Interviewer: The target is an MmcQ/YjbR family DNA-binding protein from Mycetocola.

Target sequence: MSTLDHAQYAHWDAVACALPGADATYPFGPDARVFRVLGKMFGMISEARSPLWLTLKVDPVRGDLLCRDFPAITPGYHMNKRHWITVVLDESVPPDLIEDLIVEAHERAAAGLTRADRIRLAALAGED

Starting binder: MTWEERFRARYASLYIRFYRAAMRFRGREGRRKRRAVREAFRALFELILAGASPEELDAALDEIIEDLSRELGLDPEDFR

A model of the two together, with the target as the first chain:
């Protein structure tokens, strides 16, 4: 990984892993770090890419607009293109937008949890 | 390990530790504390991308440790 890739990886991995109920594993081999919230995938870093790729769960309408507006954002690689985007971490996408997208991805995946898991997640999050 | 590798590992660890400490607070107060953590580390990340020197990055991280420890009622010595 380049110096840019190392900085991007450290930051976005921390942002994703800090979210309530989040963890990261390598279910598809050593180059695809997958983020899950209580077992539901919300994101992935493709570590073999340079610049790195960050793939995130997304609302289809929002995903379509993002792909239109940002050359570095495309429909999700190896994913249901309707529900996923891939962000090339080349500095062209504003960091505050990437942070928002990670949080939104986590929220969308969490919406698919069982009632019991949603209650568990709310307790972990400290939200009212 | 290089200074860059050590700094990135420390950075990621501290972000997660402070963010999870902020999750212990509920409601509007908790949202404000989590925002404070996010904003502090986003500013540091932007310094990294701008090519700030190791000395500048170490100083910025030390300031973040002091500020967030105060915000969250933690002992900054636990984070050095």
């Amino acid at each position: 990984m380049s110096t840019l890739d190392h900085a991007q990886y450290a930051h976005w991995d921390a942002v994703a892993c800090a979210l309530p109920g989040a963890d990261a594993t390598y279910p598809f081999g050593p180059d695809a770090r997958v983020f899950r919230v209580l077992g539901k995938m919300f994101g992935m870093i493709s570590e073999a890419r340079s610049p790195l790729w960050l793939t995130l769960k997304v609302d289809p309408v929002r995903g379509d607009l993002l792909c239109r507006d940002f050359p570095a954002i495309t429909p999700g690689y190896h994913m249901n293109k309707r529900h996923w985007i891939t962000v090339v971490l080349d500095e062209s996408v504003p960091p505050d937008l990437i942070e928002d997208l990670i949080v939104e991805a986590h929220e969308r995946a969490a919406a698919g949890l069982t009632r019991a898991d949603r209650i568990r997640l709310a307790a972990l999050a400290g939200e009212d | 390990m290089t200074w860059e590798e050590r700094f990135r590992a420390r950075y990621a660890s501290l972000y997660i530790r402070f963010y999870r400490a902020a999750m212990r607070f509920r409601g509007r107060e908790g949202r404000r504390k989590r925002r404070a953590v996010r904003e502090a580390f986003r500013a540091l990340f932007e310094l990294i991308l701008a090519g700030a020197s190791p000395e500048e990055l170490d100083a910025a991280l030390d300031e973040i440790i002091e500020d967030l420890s105060r915000e969250l009622g933690l002992d900054p010595e636990d984070f050095r």

All structures and binding outcomes here are predictions, with no measurements behind them.

Is the binder mutation phenylalanine 41 to asparagine a gain-of-affinity substitution?

Designer: No, predicted affinity falls sharply. Phe41, in helix 2, only grazes target His11, yet the variant has no reliable pose. The ring may support the binder's own fold. The starting design remains our template.

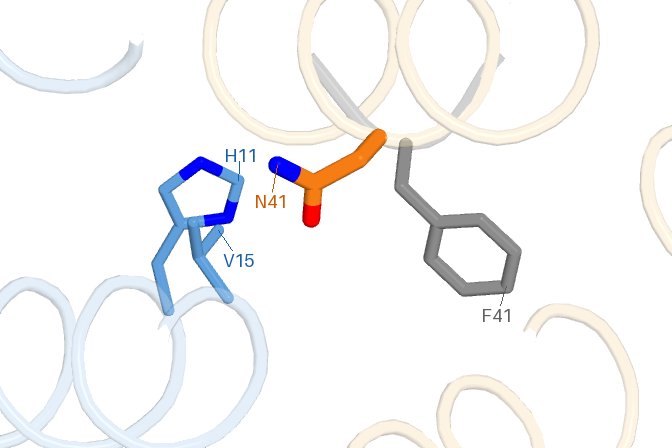
Phenylalanine 41 to asparagine, overlaid on the earlier pose, with the old side chain gray, the new one orange, and target His11 and Val15 blue. Throughout, dashed lines are the polar contacts of just the one model drawn; only those that persist from model to model count as bonds in the text.

Interviewer: For alanine 12 to serine with methionine 23 to tryptophan, which way does binding move?

Designer: Strongly upward, in the prediction. In helix 1, Ser12 adds a hydrogen bond to the backbone of target Ala10, while the larger Trp23 covers target Leu19 as well as Pro20. Either could contribute, and both enter the template.

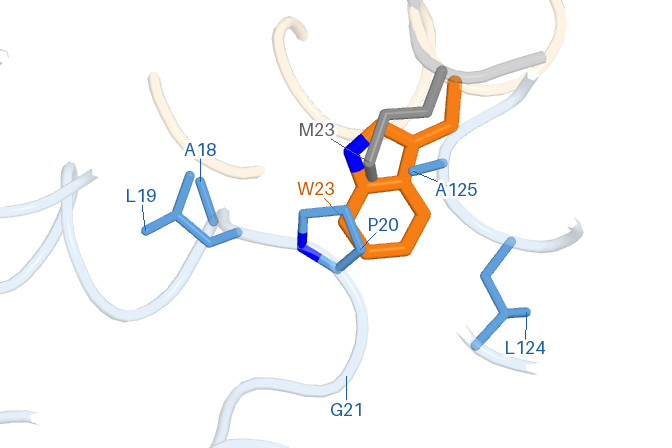
Methionine 23 to tryptophan, near target Leu19, Pro20 and Ala125.

Interviewer: Relative to that template, would arginine 20 to tyrosine raise or lower binding?

Designer: Lower it greatly, the prediction says. Arg20 hydrogen-bonds to the backbone of target Cys17, and tyrosine leaves no dependable pose. A rigid ring probably cannot reproduce arginine's reach.

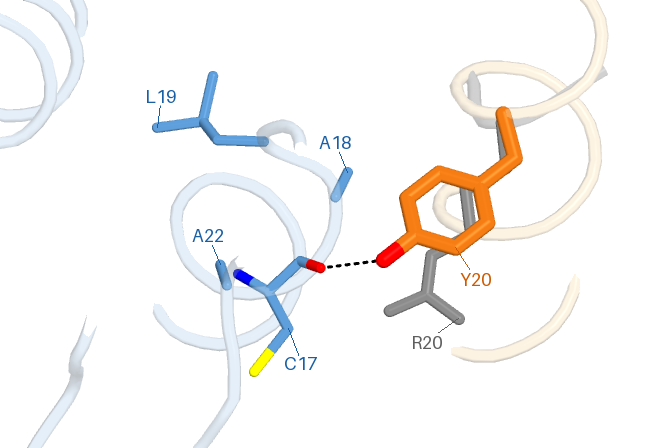
Arginine 20 to tyrosine, near target Cys17 and Ala18.

Interviewer: Does arginine 42 to isoleucine gain affinity?

Designer: No, computed affinity drops steeply. Isoleucine still rests against target Pro95 and Asp96 but loses the salt bridge to Glu99, suggesting that this acidic patch needs a positive partner.

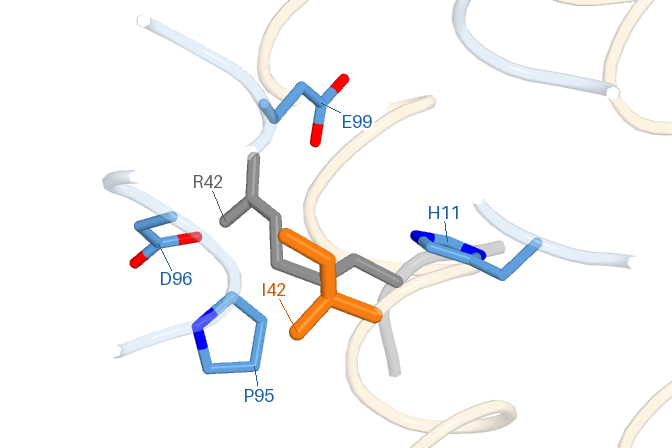
Arginine 42 to isoleucine, near target Pro95, Asp96 and Glu99.

Interviewer: Which way does isoleucine 16 to tryptophan take binding?

Designer: Far downward, as modelled. Ile16 fits against target Ala14 and Ala18, whereas the variant finds no convincing pose. Tryptophan is probably too bulky for such closely spaced helices.

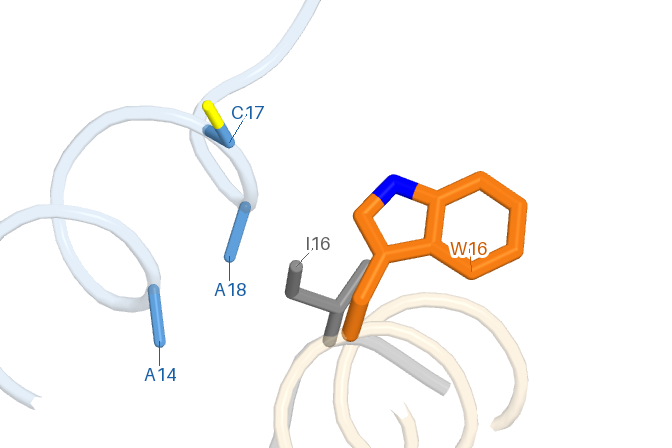
Isoleucine 16 to tryptophan, near target Ala14, Cys17 and Ala18.

Interviewer: Would phenylalanine 45 to tryptophan raise or lower binding?

Designer: Lower it substantially, by prediction. Phe45 nestles among target Gln8, His11, Trp12 and Pro95; tryptophan touches only Ala7. The pose shifts and binder Ser12 loses its hydrogen bond, suggesting the larger ring does not fit.

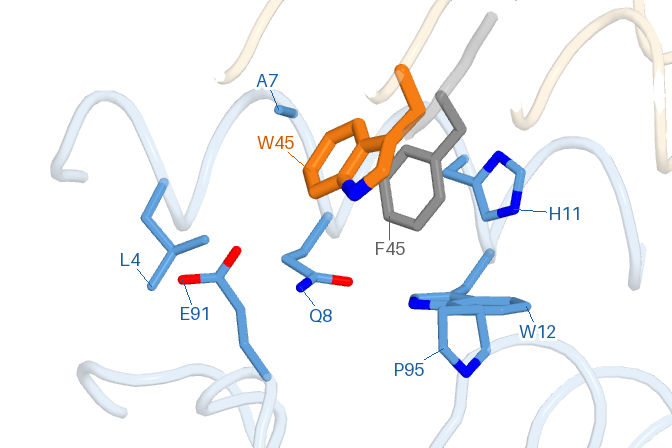
Phenylalanine 45 to tryptophan, near target Ala7, Gln8, His11 and Trp12.

Interviewer: Is arginine 38 to lysine an affinity gain?

Designer: No, predicted affinity is much lower. Lysine keeps the salt bridge to target Glu99 but loses the packing against it. Arginine's broad, flat tip may matter, though the contacts hardly explain so large a loss.

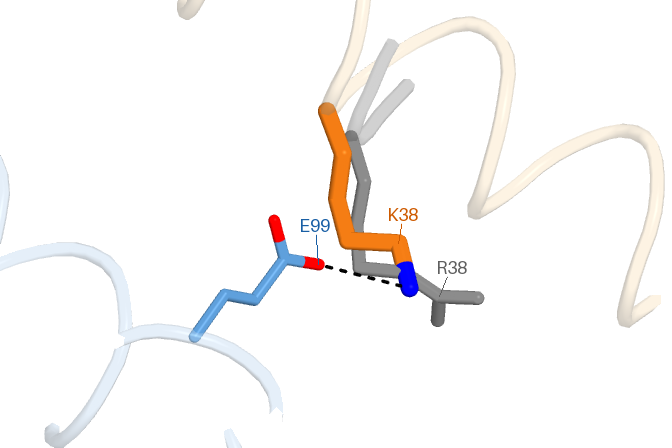
Arginine 38 to lysine, beside target Glu99.

Interviewer: For arginine 8 to leucine, what is the direction of any change?

Designer: Upward: modelled binding improves. Leu8 keeps contact with target His6 and Ala10 and adds Ala7, a patch that plausibly suits a compact hydrophobic side chain. Binder Phe45 also trades target Pro95 for Ala7. Leu8 joins the template.

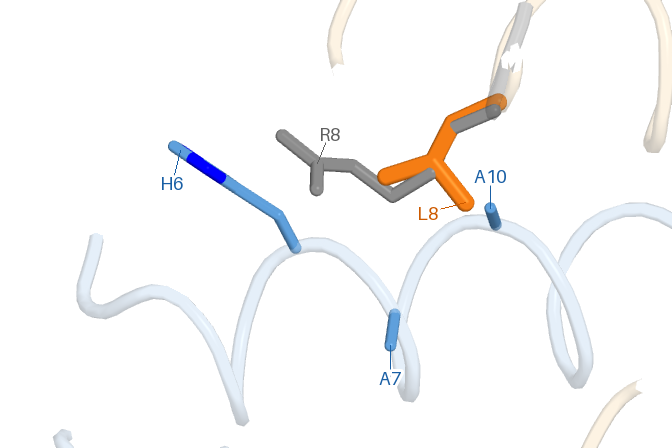
Arginine 8 to leucine, near target His6, Ala7 and Ala10.

Interviewer: Against this template, would isoleucine 48 to methionine raise or lower binding?

Designer: Neither, by prediction. Methionine settles against target Ala7, which isoleucine only brushed, but binder Leu8 loses that same contact, perhaps cancelling the benefit. Ile48 stays.

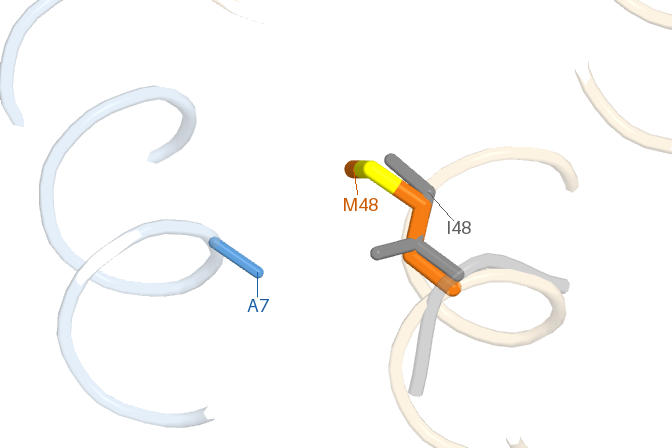
Isoleucine 48 to methionine, beside target Ala7.

Interviewer: Does tyrosine 15 to tryptophan with arginine 26 to aspartate improve affinity?

Designer: No, computed affinity falls heavily. Trp15 holds target Ala14 and Val15 but loses Ala18. In the binder's loop, Asp26 loses the hydrogen bond to the backbone of target Gly126 and brings negative charge near Glu127. Either mutation could be responsible.

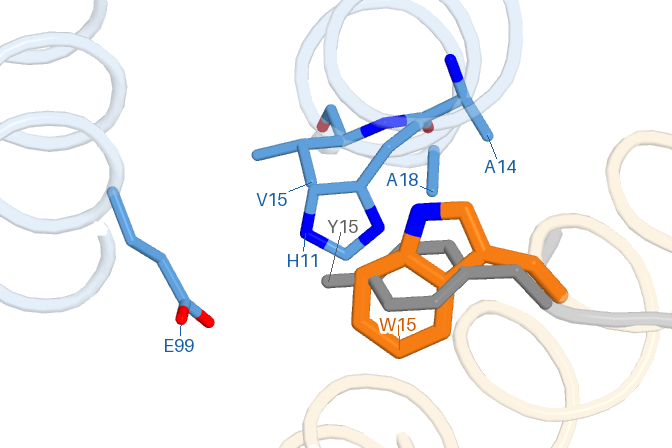
Tyrosine 15 to tryptophan, near target Ala14, Val15 and Ala18.

Interviewer: Which way does glutamate 4 to methionine move binding?

Designer: No real change is predicted. Glu4 only skims target Thr3 and His6, and methionine makes no lasting contact, so this position seems peripheral. The template keeps Glu4.

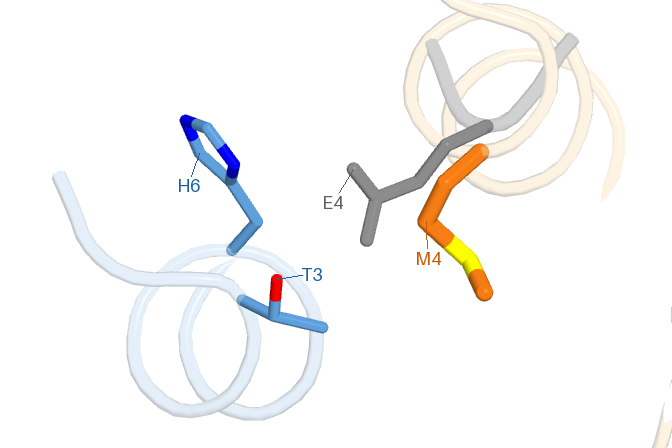
Glutamate 4 to methionine, near target Thr3 and His6.

Interviewer: Would glutamate 4 to methionine plus tryptophan 23 to leucine raise or lower binding?

Designer: Neither; expected binding is about the same. Met4 again finds no steady partner. Trp23 touches target Pro20 and Ala125 in this template, and leucine keeps only Pro20. Neither mutation is retained.

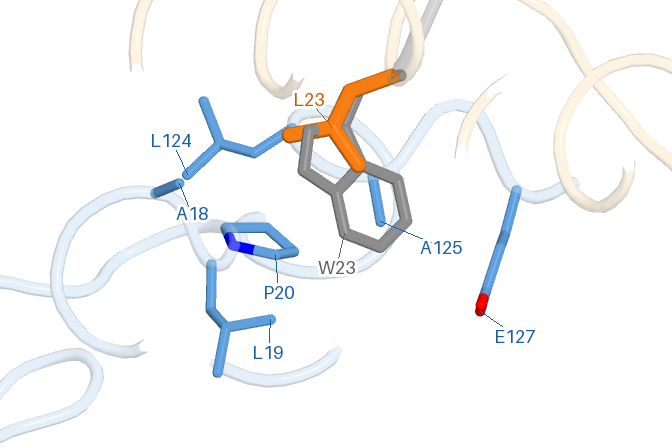
Tryptophan 23 to leucine, near target Pro20 and Ala125.

Interviewer: Is arginine 26 to threonine a gain-of-affinity mutation?

Designer: No, predicted affinity is essentially unchanged. Threonine lies against target Gly126 without arginine's hydrogen bond, so that bond looks dispensable. Arg26 stays.

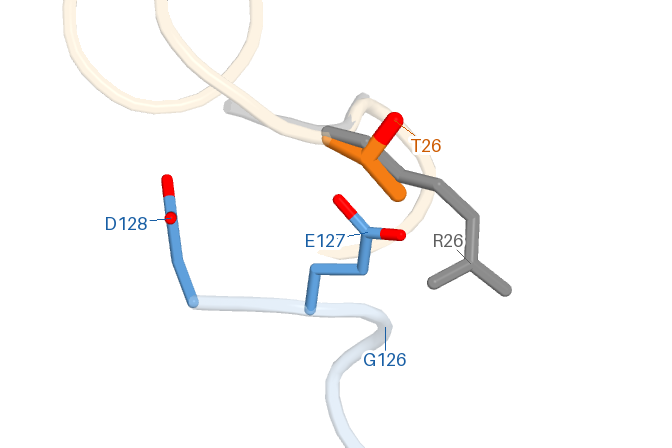
Arginine 26 to threonine, near target Gly126, Glu127 and Asp128.

Interviewer: For phenylalanine 45 to tyrosine with glutamate 71 to leucine, where does binding go?

Designer: Sharply downward, as computed. Tyr45 gains a hydrogen bond to target Gln8 but loses contact with Trp12, so its hydroxyl may spoil the fit. Binder position 71, in helix 3, has no steady target contact either way, but this trial cannot exclude an effect on the fold.

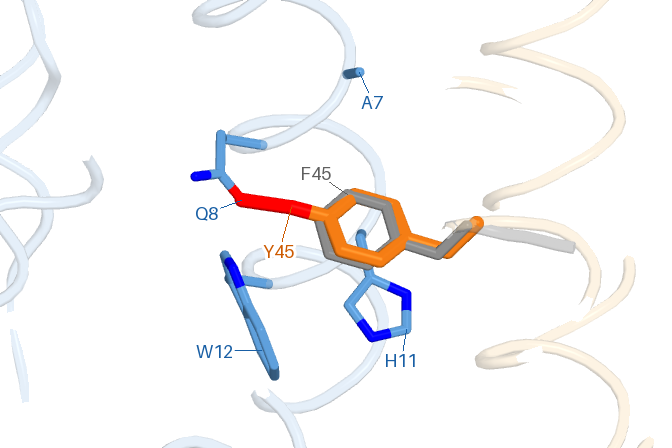
Phenylalanine 45 to tyrosine, near target Gln8, His11 and Trp12.

Interviewer: Would tyrosine 11 to phenylalanine with isoleucine 16 to valine raise or lower binding?

Designer: Lower it, the prediction says. Phe11 still leans on target His11 but lacks the hydroxyl that hydrogen-bonded to it. Val16 keeps target Ala14 and Ala18 with less bulk. The lost bond is a plausible cause, although neither mutation is tested alone.

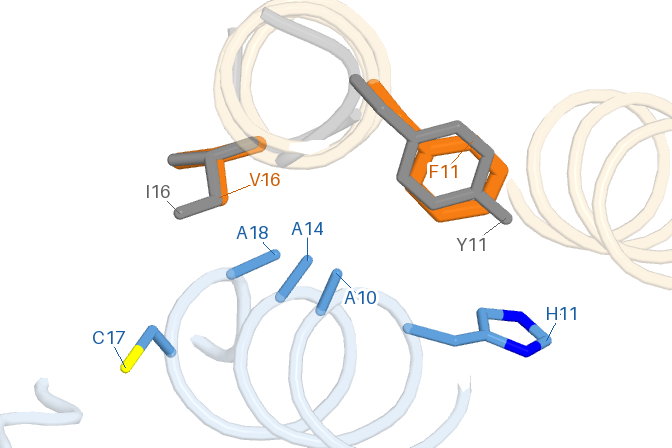
Tyrosine 11 to phenylalanine and isoleucine 16 to valine, near target His11, Ala14 and Ala18.

Interviewer: Does tryptophan 23 to leucine alone gain affinity?

Designer: No, modelled affinity holds level. Leucine again keeps target Pro20 and gives up Ala125, suggesting that the latter adds little. The template is unchanged.

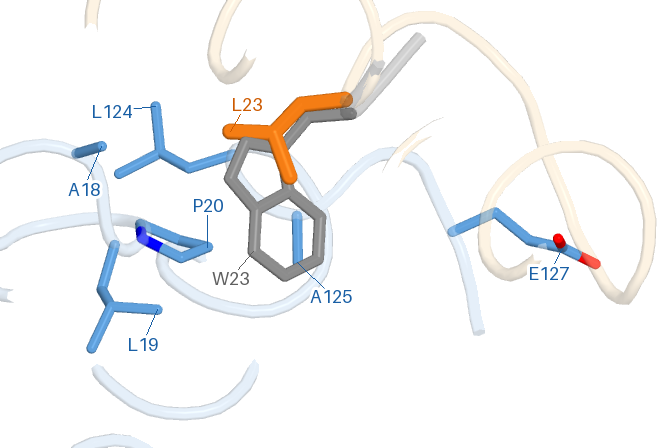
Tryptophan 23 to leucine, near target Leu19, Pro20 and Ala125.

Interviewer: Which way does tryptophan 23 to asparagine move binding?

Designer: Neither way, by prediction, so Trp23 stays. The small, polar asparagine merely brushes target Pro20 and Ala125. Such tolerance hints that binder Ser12 supplied much of the earlier paired gain, though no trial tests it alone.

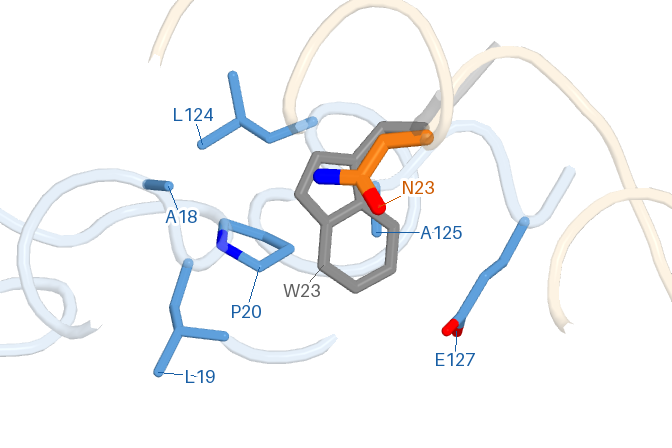
Tryptophan 23 to asparagine, near target Pro20 and Ala125.

Interviewer: Would glutamate 4 to leucine with tryptophan 23 to asparagine raise or lower binding?

Designer: Neither; expected binding is similar. Leu4 just grazes target Thr3, and Asn23 skims target Ala18, Pro20 and Ala125. Both positions appear permissive, and neither mutation is kept.

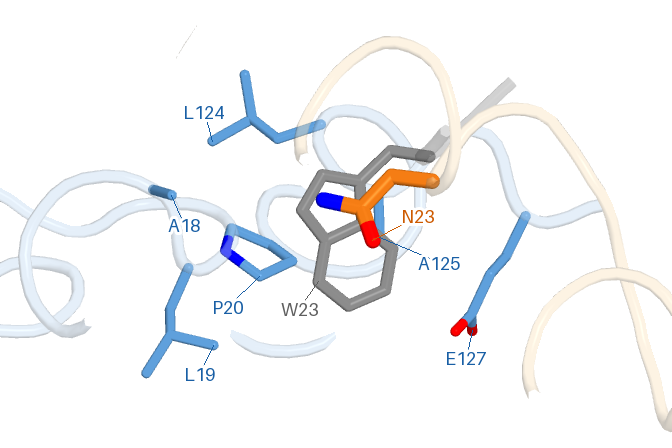
Tryptophan 23 to asparagine, near target Ala18, Pro20 and Ala125.

Interviewer: Which design is best overall?

Designer: The one carrying arginine 8 to leucine, alanine 12 to serine and methionine 23 to tryptophan. It is predicted to bind far better than the start, with a confidently modelled interface.

Final binder: MTWEERFLARYSSLYIRFYRAAWRFRGREGRRKRRAVREAFRALFELILAGASPEELDAALDEIIEDLSRELGLDPEDFR

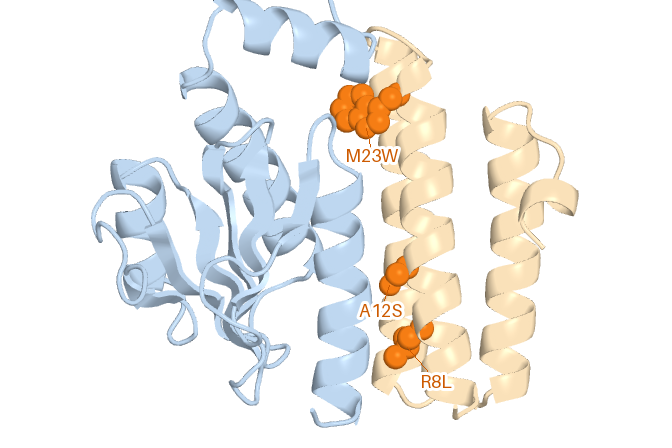
The final complex, with the target pale blue, the binder pale orange, and side chains that differ from the start as orange spheres.

Interviewer: What does this target want from a binder?

Designer: The predictions favor a close fit along its alanine-rich helix. On binder helix 1, that means compact hydrophobic Leu8 and Ile16, with Tyr15 and Tyr19 covering target Ala18. Hydrogen-bond donors accompany them: Tyr11 to target His11, and Ser12 and Arg20 to the target backbone.

On helix 2, they favor phenylalanine at 41 and 45 and arginine at 38 and 42. Arg42 pairs with target Glu99; Arg38 does so in earlier designs, though not clearly in the final one. Binder positions 4, 23 and 48 tolerate the replacements tried, and 26 accepts threonine.

The predictions argue against tryptophan at 16 or 45, tyrosine at 20, lysine at 38, asparagine at 41 and isoleucine at 42. Paired trials also cast doubt on Trp15 with Asp26, Tyr45 with Leu71, and Phe11 with Val16. At the centre of this interface, fit appears to matter more than size.